The target is TsaE, a tRNA threonylcarbamoyladenosine biosynthesis protein from a Rhodospirillaceae bacterium. The site centres on a glycine-rich loop and the helix that follows it, bordered by the target's first helix, a pair of strands near its C-terminus and several other loops.

Target sequence: MNALLDLSLPNLKATRKLADTLAPLLHPGDVVTLEGCIGTGKTTFIRALLETLGCIEEVPSPTFNLLHTYELGSVTFWHFDLFRIERLSDVYELGVEDALENGICLIEWPKIMATILPTKRLELEFFYQEDCSRKVLLRCDGAWKQRLHKVGIHLNE

The starting design is an 89-residue minibinder: GKRREVSREDVIQILMFFQDEFDVDAPDLTKEQLKVVRDAAREFLATGERAPDKFLDFLKRSPRFKEAFRDDLPEILKEMERIKRKYGQ

The two are predicted to dock like this:
């Protein structure tokens, strides 16, 4: 992970626009991680990403609210929300191995599973700023860098 | 001092949390809706509490909030339930 870019997100509309731009770049097997404090735009980003891909809002199972899956075309999207997870074994019980092999993973609060994340991933880290705007830091490897270049997002290295 | 006054930064953080979790920029809210949420944030913070997920519980009990968001209230309450499961219940 050695490609890096800061993007300014002046409002949530800008966060949604980023999601729209990134959505068509996703392939089966991809992992996108989202870090950042509460309120910095992770929820907005995920929601917009899934909506761009055709997701219809569904009521999640009350028993296992830590993982939501979406069948969007022929691809399964695995949305993990690990905010409350304290043990890696619980991540395994959610089916993370199957998710990493068989679709696209969108992982909020990825720290607890850091040791099992694939090196070929896109990392987003969201920040708020004093003027109520947001910023996102993108980190990835060269394969993702090339995909991002095709849509005009140029990471430094 | 005593109980400190609510800082501007604290109010901003609570409002940004509300905006992100409900996917609303300020221009999408009426002036009354924004005022009600801002006033509720100040009142919540004055109790000494700072946890944004607990702010949702505070809003749920607020008559002013329920009146200002009446038309969308069922969807808002559904989202509040989801957010509570996410952050700490």
């Amino acid at each position: 992970m050695n490609a890096l870019l800061d993007l300014s997100l002046p409002n949530l509309k800008a966060t949604r626009k980023l999601a729209d731009t990134l959505a068509p770049l996703l392939h089966p097997g991809d992992v996108v991680t989202l870090e950042g404090c509460i309120g910095t735009g992770k929820t907005t980003f995920i929601r917009a990403l899934l909506e761009t891909l055709g997701c219809i809002e569904e009521v999640p199972s009350p028993t296992f609210n830590l993982l939501h899956t979406y069948e969007l075309g022929s691809v399964t999207f695995w949305h993990f929300d690990l905010f409350r997870i304290e043990r890696l074994s619980d991540v395994y019980e959610l089916g993370v191995e199957d998710a990493l092999e068989n679709g696209i993973c969108l992982i909020e609060w990825p720290k607890i599973m850091a040791t099992i994340l694939p090196t070929k991933r896109l990392e987003l880290e969201f920040f708020y700023q004093e003027d109520c705007s947001r910023k996102v830091l993108l980190r990835c490897d060269g394969a993702w860098k090339q995909r991002l270049h095709k849509v005009g997002i140029h990471l430094n290295e | 001092g005593k109980r400190r006054e609510v800082s501007r930064e604290d109010v901003i953080q609570i409002l940004m949390f509300f905006q992100d979790e409900f996917d609303v920029d300020a221009p999408d809210l009426t002036k009354e809706q924004l005022k009600v949420v801002r006033d509720a944030a100040r009142e919540f913070l004055a109790t000494g509490e700072r946890a944004p997920d607990k702010f949702l519980d505070f809003l749920k009990r607020s008559p002013r909030f329920k009146e200002a968001f009446r038309d969308d209230l069922p969807e808002i309450l559904k989202e509040m339930e989801r957010i509570k499961r996410k952050y700490g219940q």

Nothing here is measured in an experiment: all structures and effects on binding are computed predictions.

The binder's helix 1 lies along target I38 to T44 and against the strands carrying target Y128 and R134. The loop after it meets target L12, K13 and R16, while binder helix 5 reaches target R47, D81 and F83. Each variant is compared with the parent sequence, meaning the best design up to that point.

E79T and K86N, together in helix 5, make the modelled interaction much weaker. In the parent sequence, E79 forms a salt bridge with target R47, while K86 pairs with target D81 and E108 and hydrogen-bonds to target T43. The variant has no reliable bound arrangement. Losing complementary charges is a likely cause, though the two replacements cannot be judged separately.

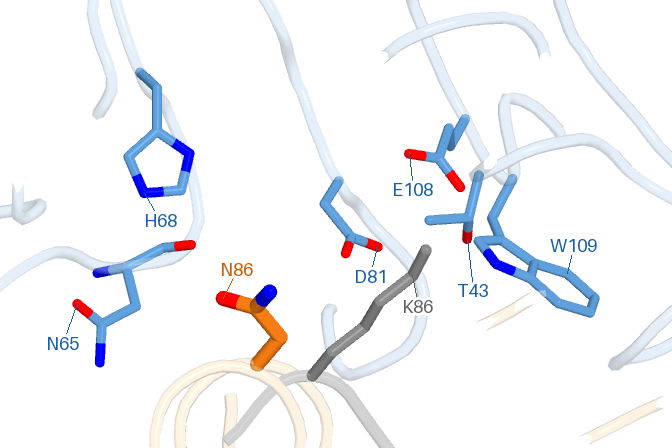
K86N overlaid on the parent pose near target T43, D81 and E108, with the old side chain gray, the new one orange and target residues blue. In every panel, a dashed line is a polar contact in that particular model; the discussion ignores those that don't recur across predictions.

Combining K86R with G88R is predicted to be very harmful. Arginine keeps the charge at position 86, but its broad tip may fit poorly among target T43, D81 and E108. G88, in the binder's tail, only grazes target R84, which another arginine might repel. Either could explain why no convincing complex emerges.

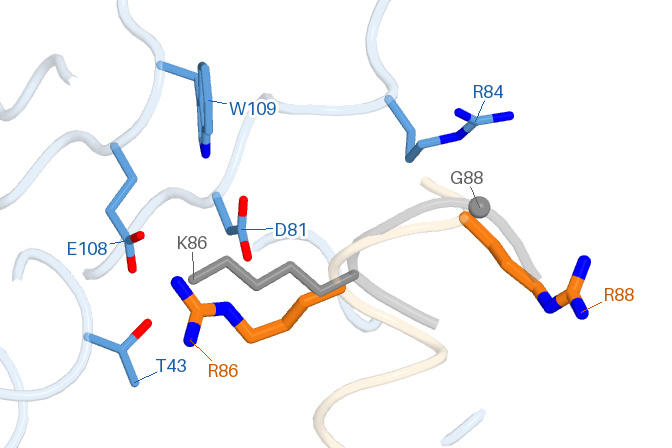
K86R and G88R overlaid on the parent pose near target D81, R84 and E108.

With R8F, in helix 1, the modelled interaction gets far weaker. R8 makes only marginal contact with target E130, so the contacts do little to explain why the binder's placement becomes uncertain. Phenylalanine may forfeit a longer-range attraction to that glutamate.

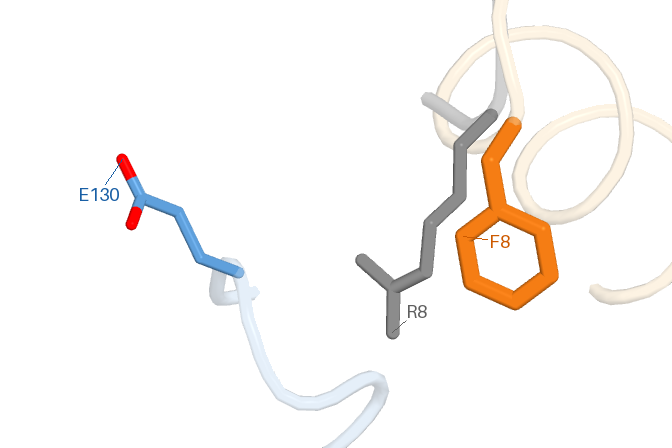
R8F overlaid on the parent pose beside target E130.

D20N, also in helix 1, is predicted to do substantial harm. D20 sits against target G39 and G41 and hydrogen-bonds to the backbone of target G41 and T44, as well as to that threonine's side chain. Asparagine is nearly the same shape, yet gives no dependable pose. This suggests that the charge matters, as glycine-rich loops of this kind often cradle an anion with their backbone NH groups.

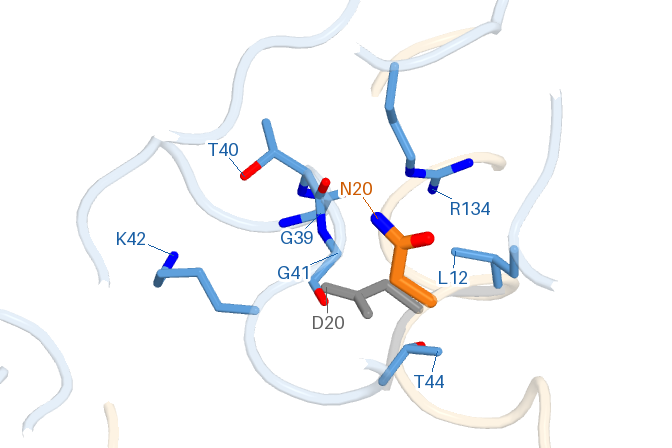
D20N overlaid on the parent pose near target G39, G41 and T44.

K31P, in helix 2, makes the modelled interaction much stronger and enters the parent sequence. Neither lysine nor proline keeps contact with the target, so the interface offers no explanation. Proline restricts the backbone and might help organize the preceding binder loop, but that is conjecture.

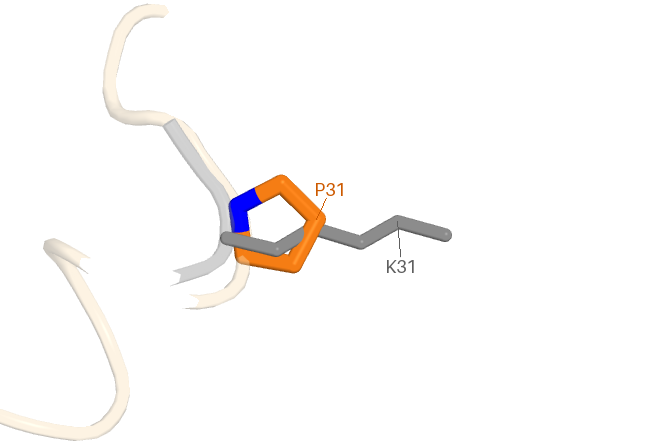
K31P, with no target residue close enough to draw.

The pair M16G and D23E is predicted to be highly harmful. M16, in helix 1, rests against target Y128, C132 and R134, while loop residue D23 forms a salt bridge with target R16 and a hydrogen bond with target T44. Glycine removes the packing side chain and tends to loosen helices; glutamate pushes the charge farther out. Either or both may leave the variant without a settled pose.

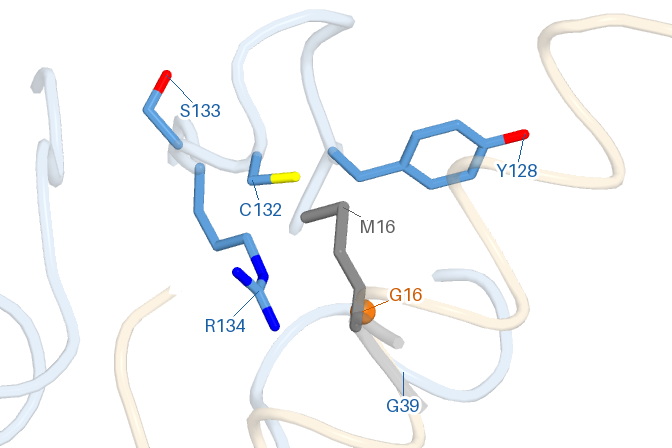
M16G beside target Y128, C132 and R134.

The modelled interaction weakens sharply with M16K and K78R. K78, in helix 5, has no lasting target contact, whereas lysine at position 16 brings a positive charge to methionine's packing site beside target R134. That makes M16K the likelier reason the binder cannot be placed reliably, although it is not tested alone.

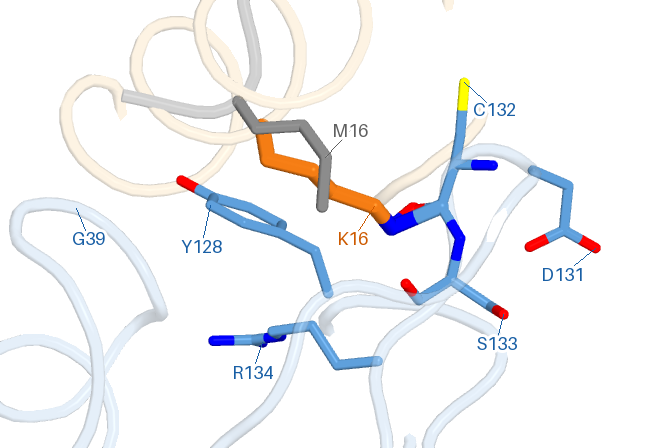
M16K beside target Y128, C132 and R134.

E9R with P27E is predicted to be helpful, and both are carried forward. Neither original residue engages the target consistently. Now R9, in helix 1, forms a salt bridge with target E130, and E27, in the loop, brushes target N11, while binder D23 loses its hydrogen bond to target T44. The new charge pair is a plausible contributor, but the gain belongs to the two replacements jointly.

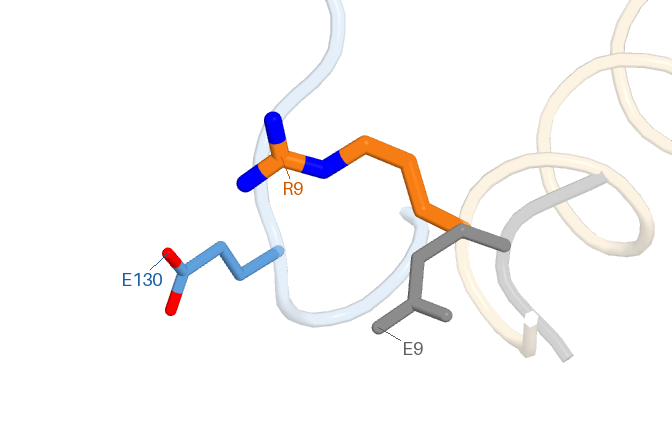
E9R beside target E130.

Under Q13Y, the modelled interaction becomes much weaker. Q13 lies in helix 1 against target Y128, to which it hydrogen-bonds in the starting design. Tyrosine yields no trustworthy complex, perhaps because its rigid ring cannot fit where the slender glutamine does.

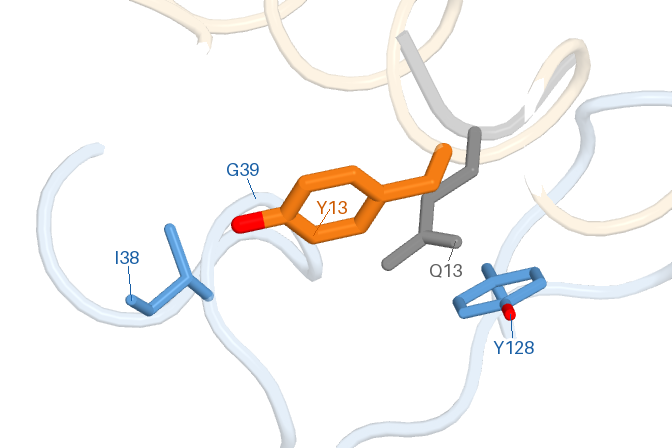
Q13Y near target I38, G39 and Y128.

D20S is predicted to be severely harmful. The parent's aspartate nestles against target G39, G41 and T43 and hydrogen-bonds to target G41 and T44; with serine, the binder finds no clear position. Serine and asparagine can both form hydrogen bonds, so their shared outcome points to a need for the carboxylate.

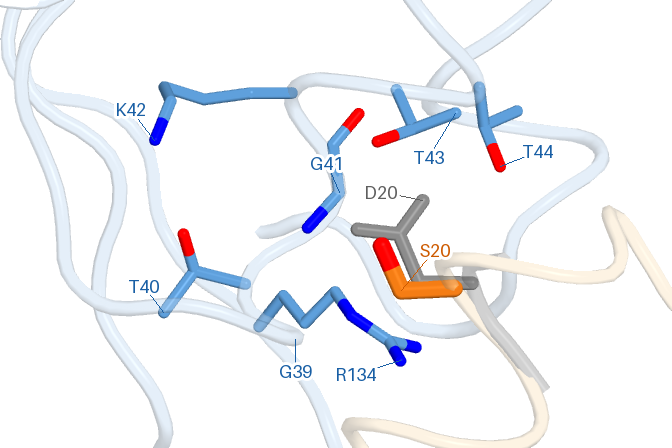
D20S overlaid on the parent pose near target G39 to T44.

D25Y, in the loop after helix 1, greatly weakens the modelled interaction. D25 touches target N11 and L12 and hydrogen-bonds to the backbone of target L12 and K13. A small acid suits the exposed NH groups at the start of a helix. Tyrosine probably cannot supply that cap, and its complex is poorly defined.

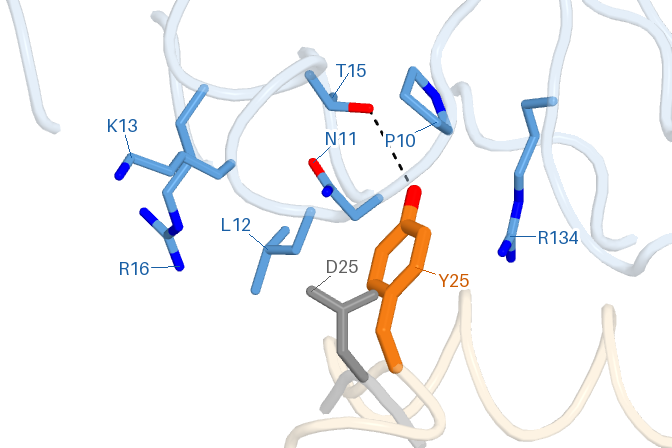
D25Y near target N11, L12 and K13.

The prediction for F17L, in helix 1, is a much weaker interaction. Phenylalanine lies against target I38, but leucine meets target F64 instead, and the binder shifts. Hydrophobic character alone seems insufficient to preserve the original seating.

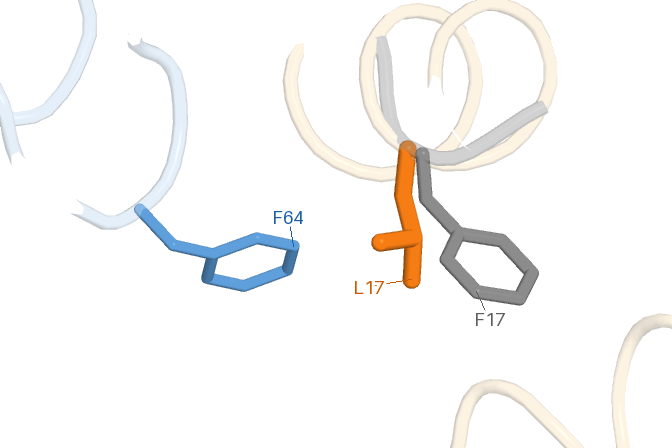
F17L beside target F64, with the old binder overlaid on the new pose.

With I14W, the modelled interaction gets stronger, and tryptophan joins the parent sequence. Isoleucine at this helix 1 position makes no sustained contact, whereas the larger ring reaches target I38. Binder Q13 also gains packing against target I38 and a hydrogen bond to its backbone, and binder R9 settles against target E130. Better coverage of the target isoleucine appears to outweigh the loss of the salt bridge between binder K86 and target E108.

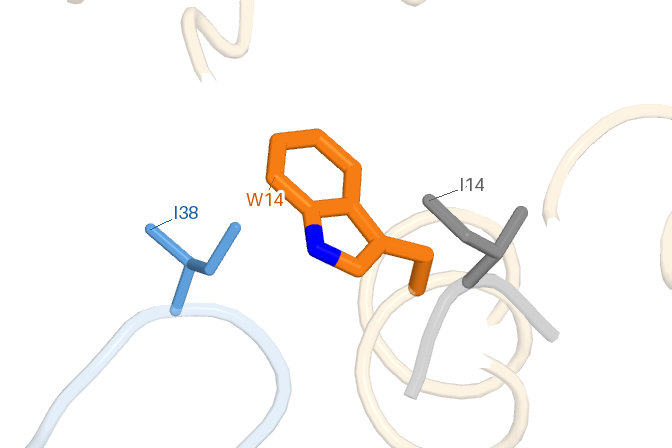
I14W beside target I38.

R82T, in helix 5, is predicted to be harmless but offers no advantage, so R82 stays. Although the arginine lies near the like charge of target R47 in the starting design, neither it nor threonine has a persistent contact now. Binder E27 loses a salt bridge that it makes with target K13 in the parent, at no evident cost.

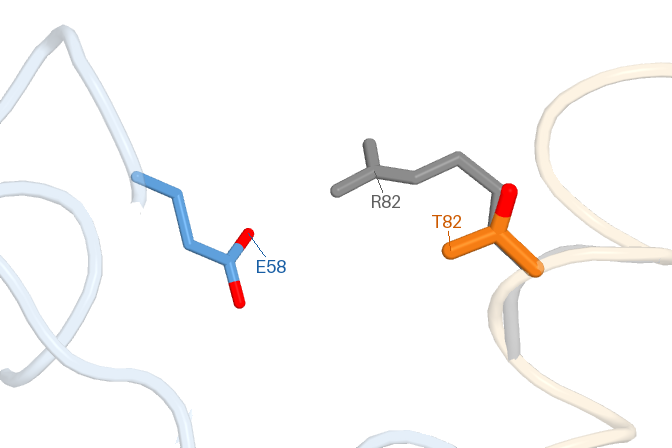
R82T with target E58.

F17M leaves the modelled interaction far weaker. Methionine still touches target I38, and binder M16 loses contact with target S133, a small difference for so large an effect. Taken with the leucine variant, this suggests that the flat, rigid ring of F17 provides a fit that aliphatic side chains do not reproduce.

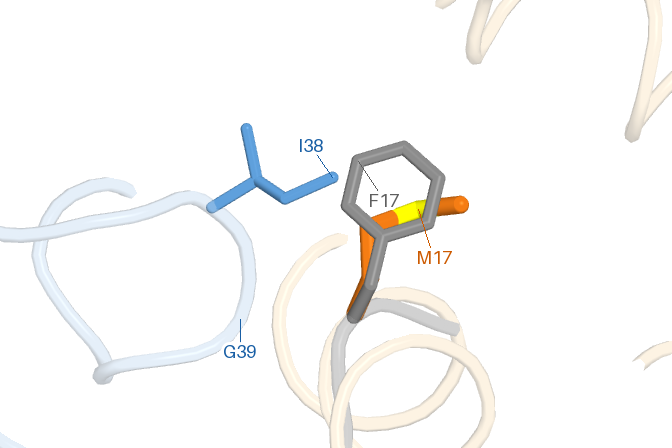
F17M near target I38 and G39.

E21D, at the end of helix 1, is predicted to be very harmful. E21 packs against and hydrogen-bonds to target T43, and makes a backbone hydrogen bond with target R47. Aspartate holds neither contact. The binder moves, its Q13 loses hydrogen bonds to target I38 and Y128, and its R9 loses packing with target E130. Since the charge is unchanged, shorter reach is the probable cause.

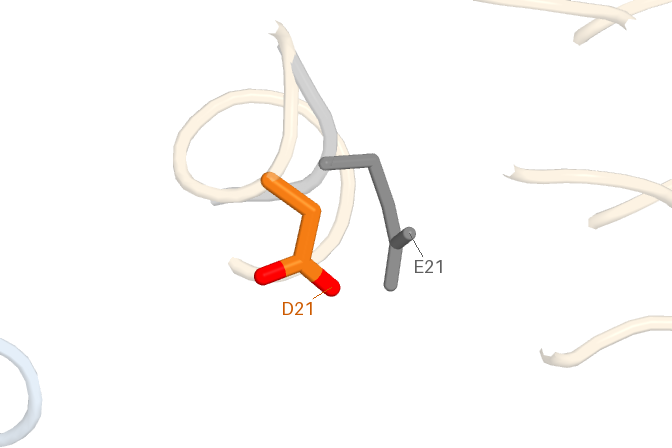
E21D, with the old binder overlaid on the new pose and no target residue near enough to draw.

When E21Y and Y87L are combined, the modelled interaction gets much weaker. Y21 retains glutamate's contacts with target T43 and R47. In helix 5, however, L87 trades tyrosine's packing against target I38 and F83 for a backbone hydrogen bond with target R84. Helix 1 also loses packing with target E130 and S133, although binder K86 regains its bridge to target E108. The missing ring at position 87 is a reasonable suspect, but E21Y may contribute too.

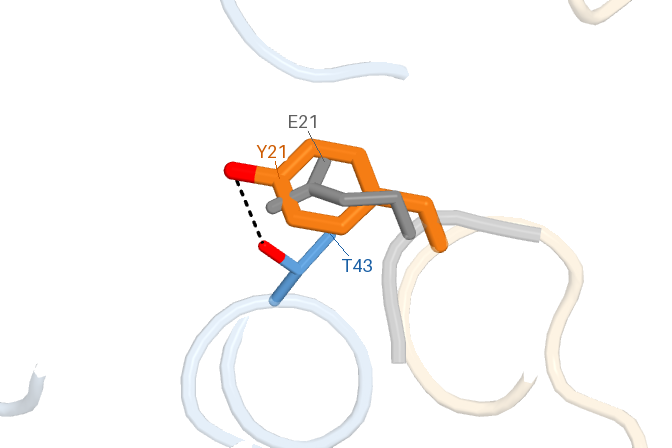
E21Y beside target T43.

G88D, in the tail, leaves the modelled interaction about the same and is not adopted. Glycine's backbone hydrogen bond with target R84 gives way to a glancing contact, with no salt bridge. Binder Y87 picks up a backbone hydrogen bond to that arginine while losing contact with target I38, so the changes may roughly cancel.

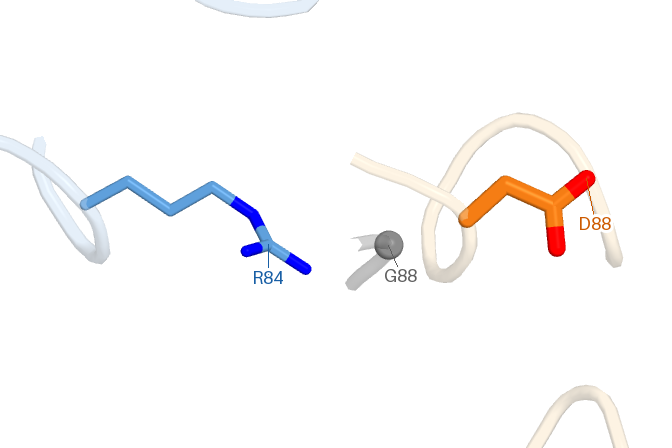
G88D beside target R84.

The best design overall carries E9R, I14W, P27E and K31P. Its interface is predicted with confidence, and its modelled interaction is much stronger than that of the starting design.

Final sequence: GKRREVSRRDVIQWLMFFQDEFDVDAEDLTPEQLKVVRDAAREFLATGERAPDKFLDFLKRSPRFKEAFRDDLPEILKEMERIKRKYGQ

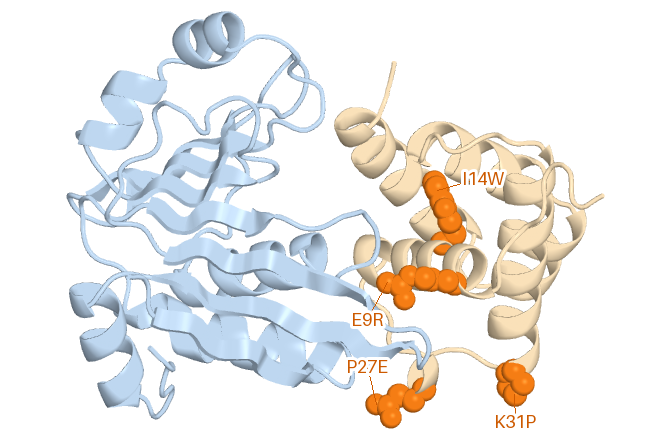
The final complex, with the target pale blue, the binder pale orange and side chains that differ from the start as orange spheres.

The predictions favor a binder that offers small acids to the target's backbone: D20 at the glycine-rich loop and D25 at the start of the target's first helix. They also favor aromatic rings around target I38, supplied by binder W14, F17 and Y87, with the clearest evidence for the first two. Along helix 1, a slim polar Q13 suits target Y128, an uncharged M16 appears to suit the target strands, and position 21 seems to need enough length to reach target T43.

At the edges, the favored design matches charges, with binder R8 and R9 near target E130, binder D23 at target R16 and binder E79 at target R47. It also keeps binder K86 at target T43. Apart from R8, these positions are tested only in paired replacements. Proline at binder position 31 is strongly favored despite making no direct contact, while R82T and G88D are tolerated. The models argue against neutralizing D20, shortening E21, making F17 aliphatic, or placing aromatic rings at binder positions 8, 13 and 25.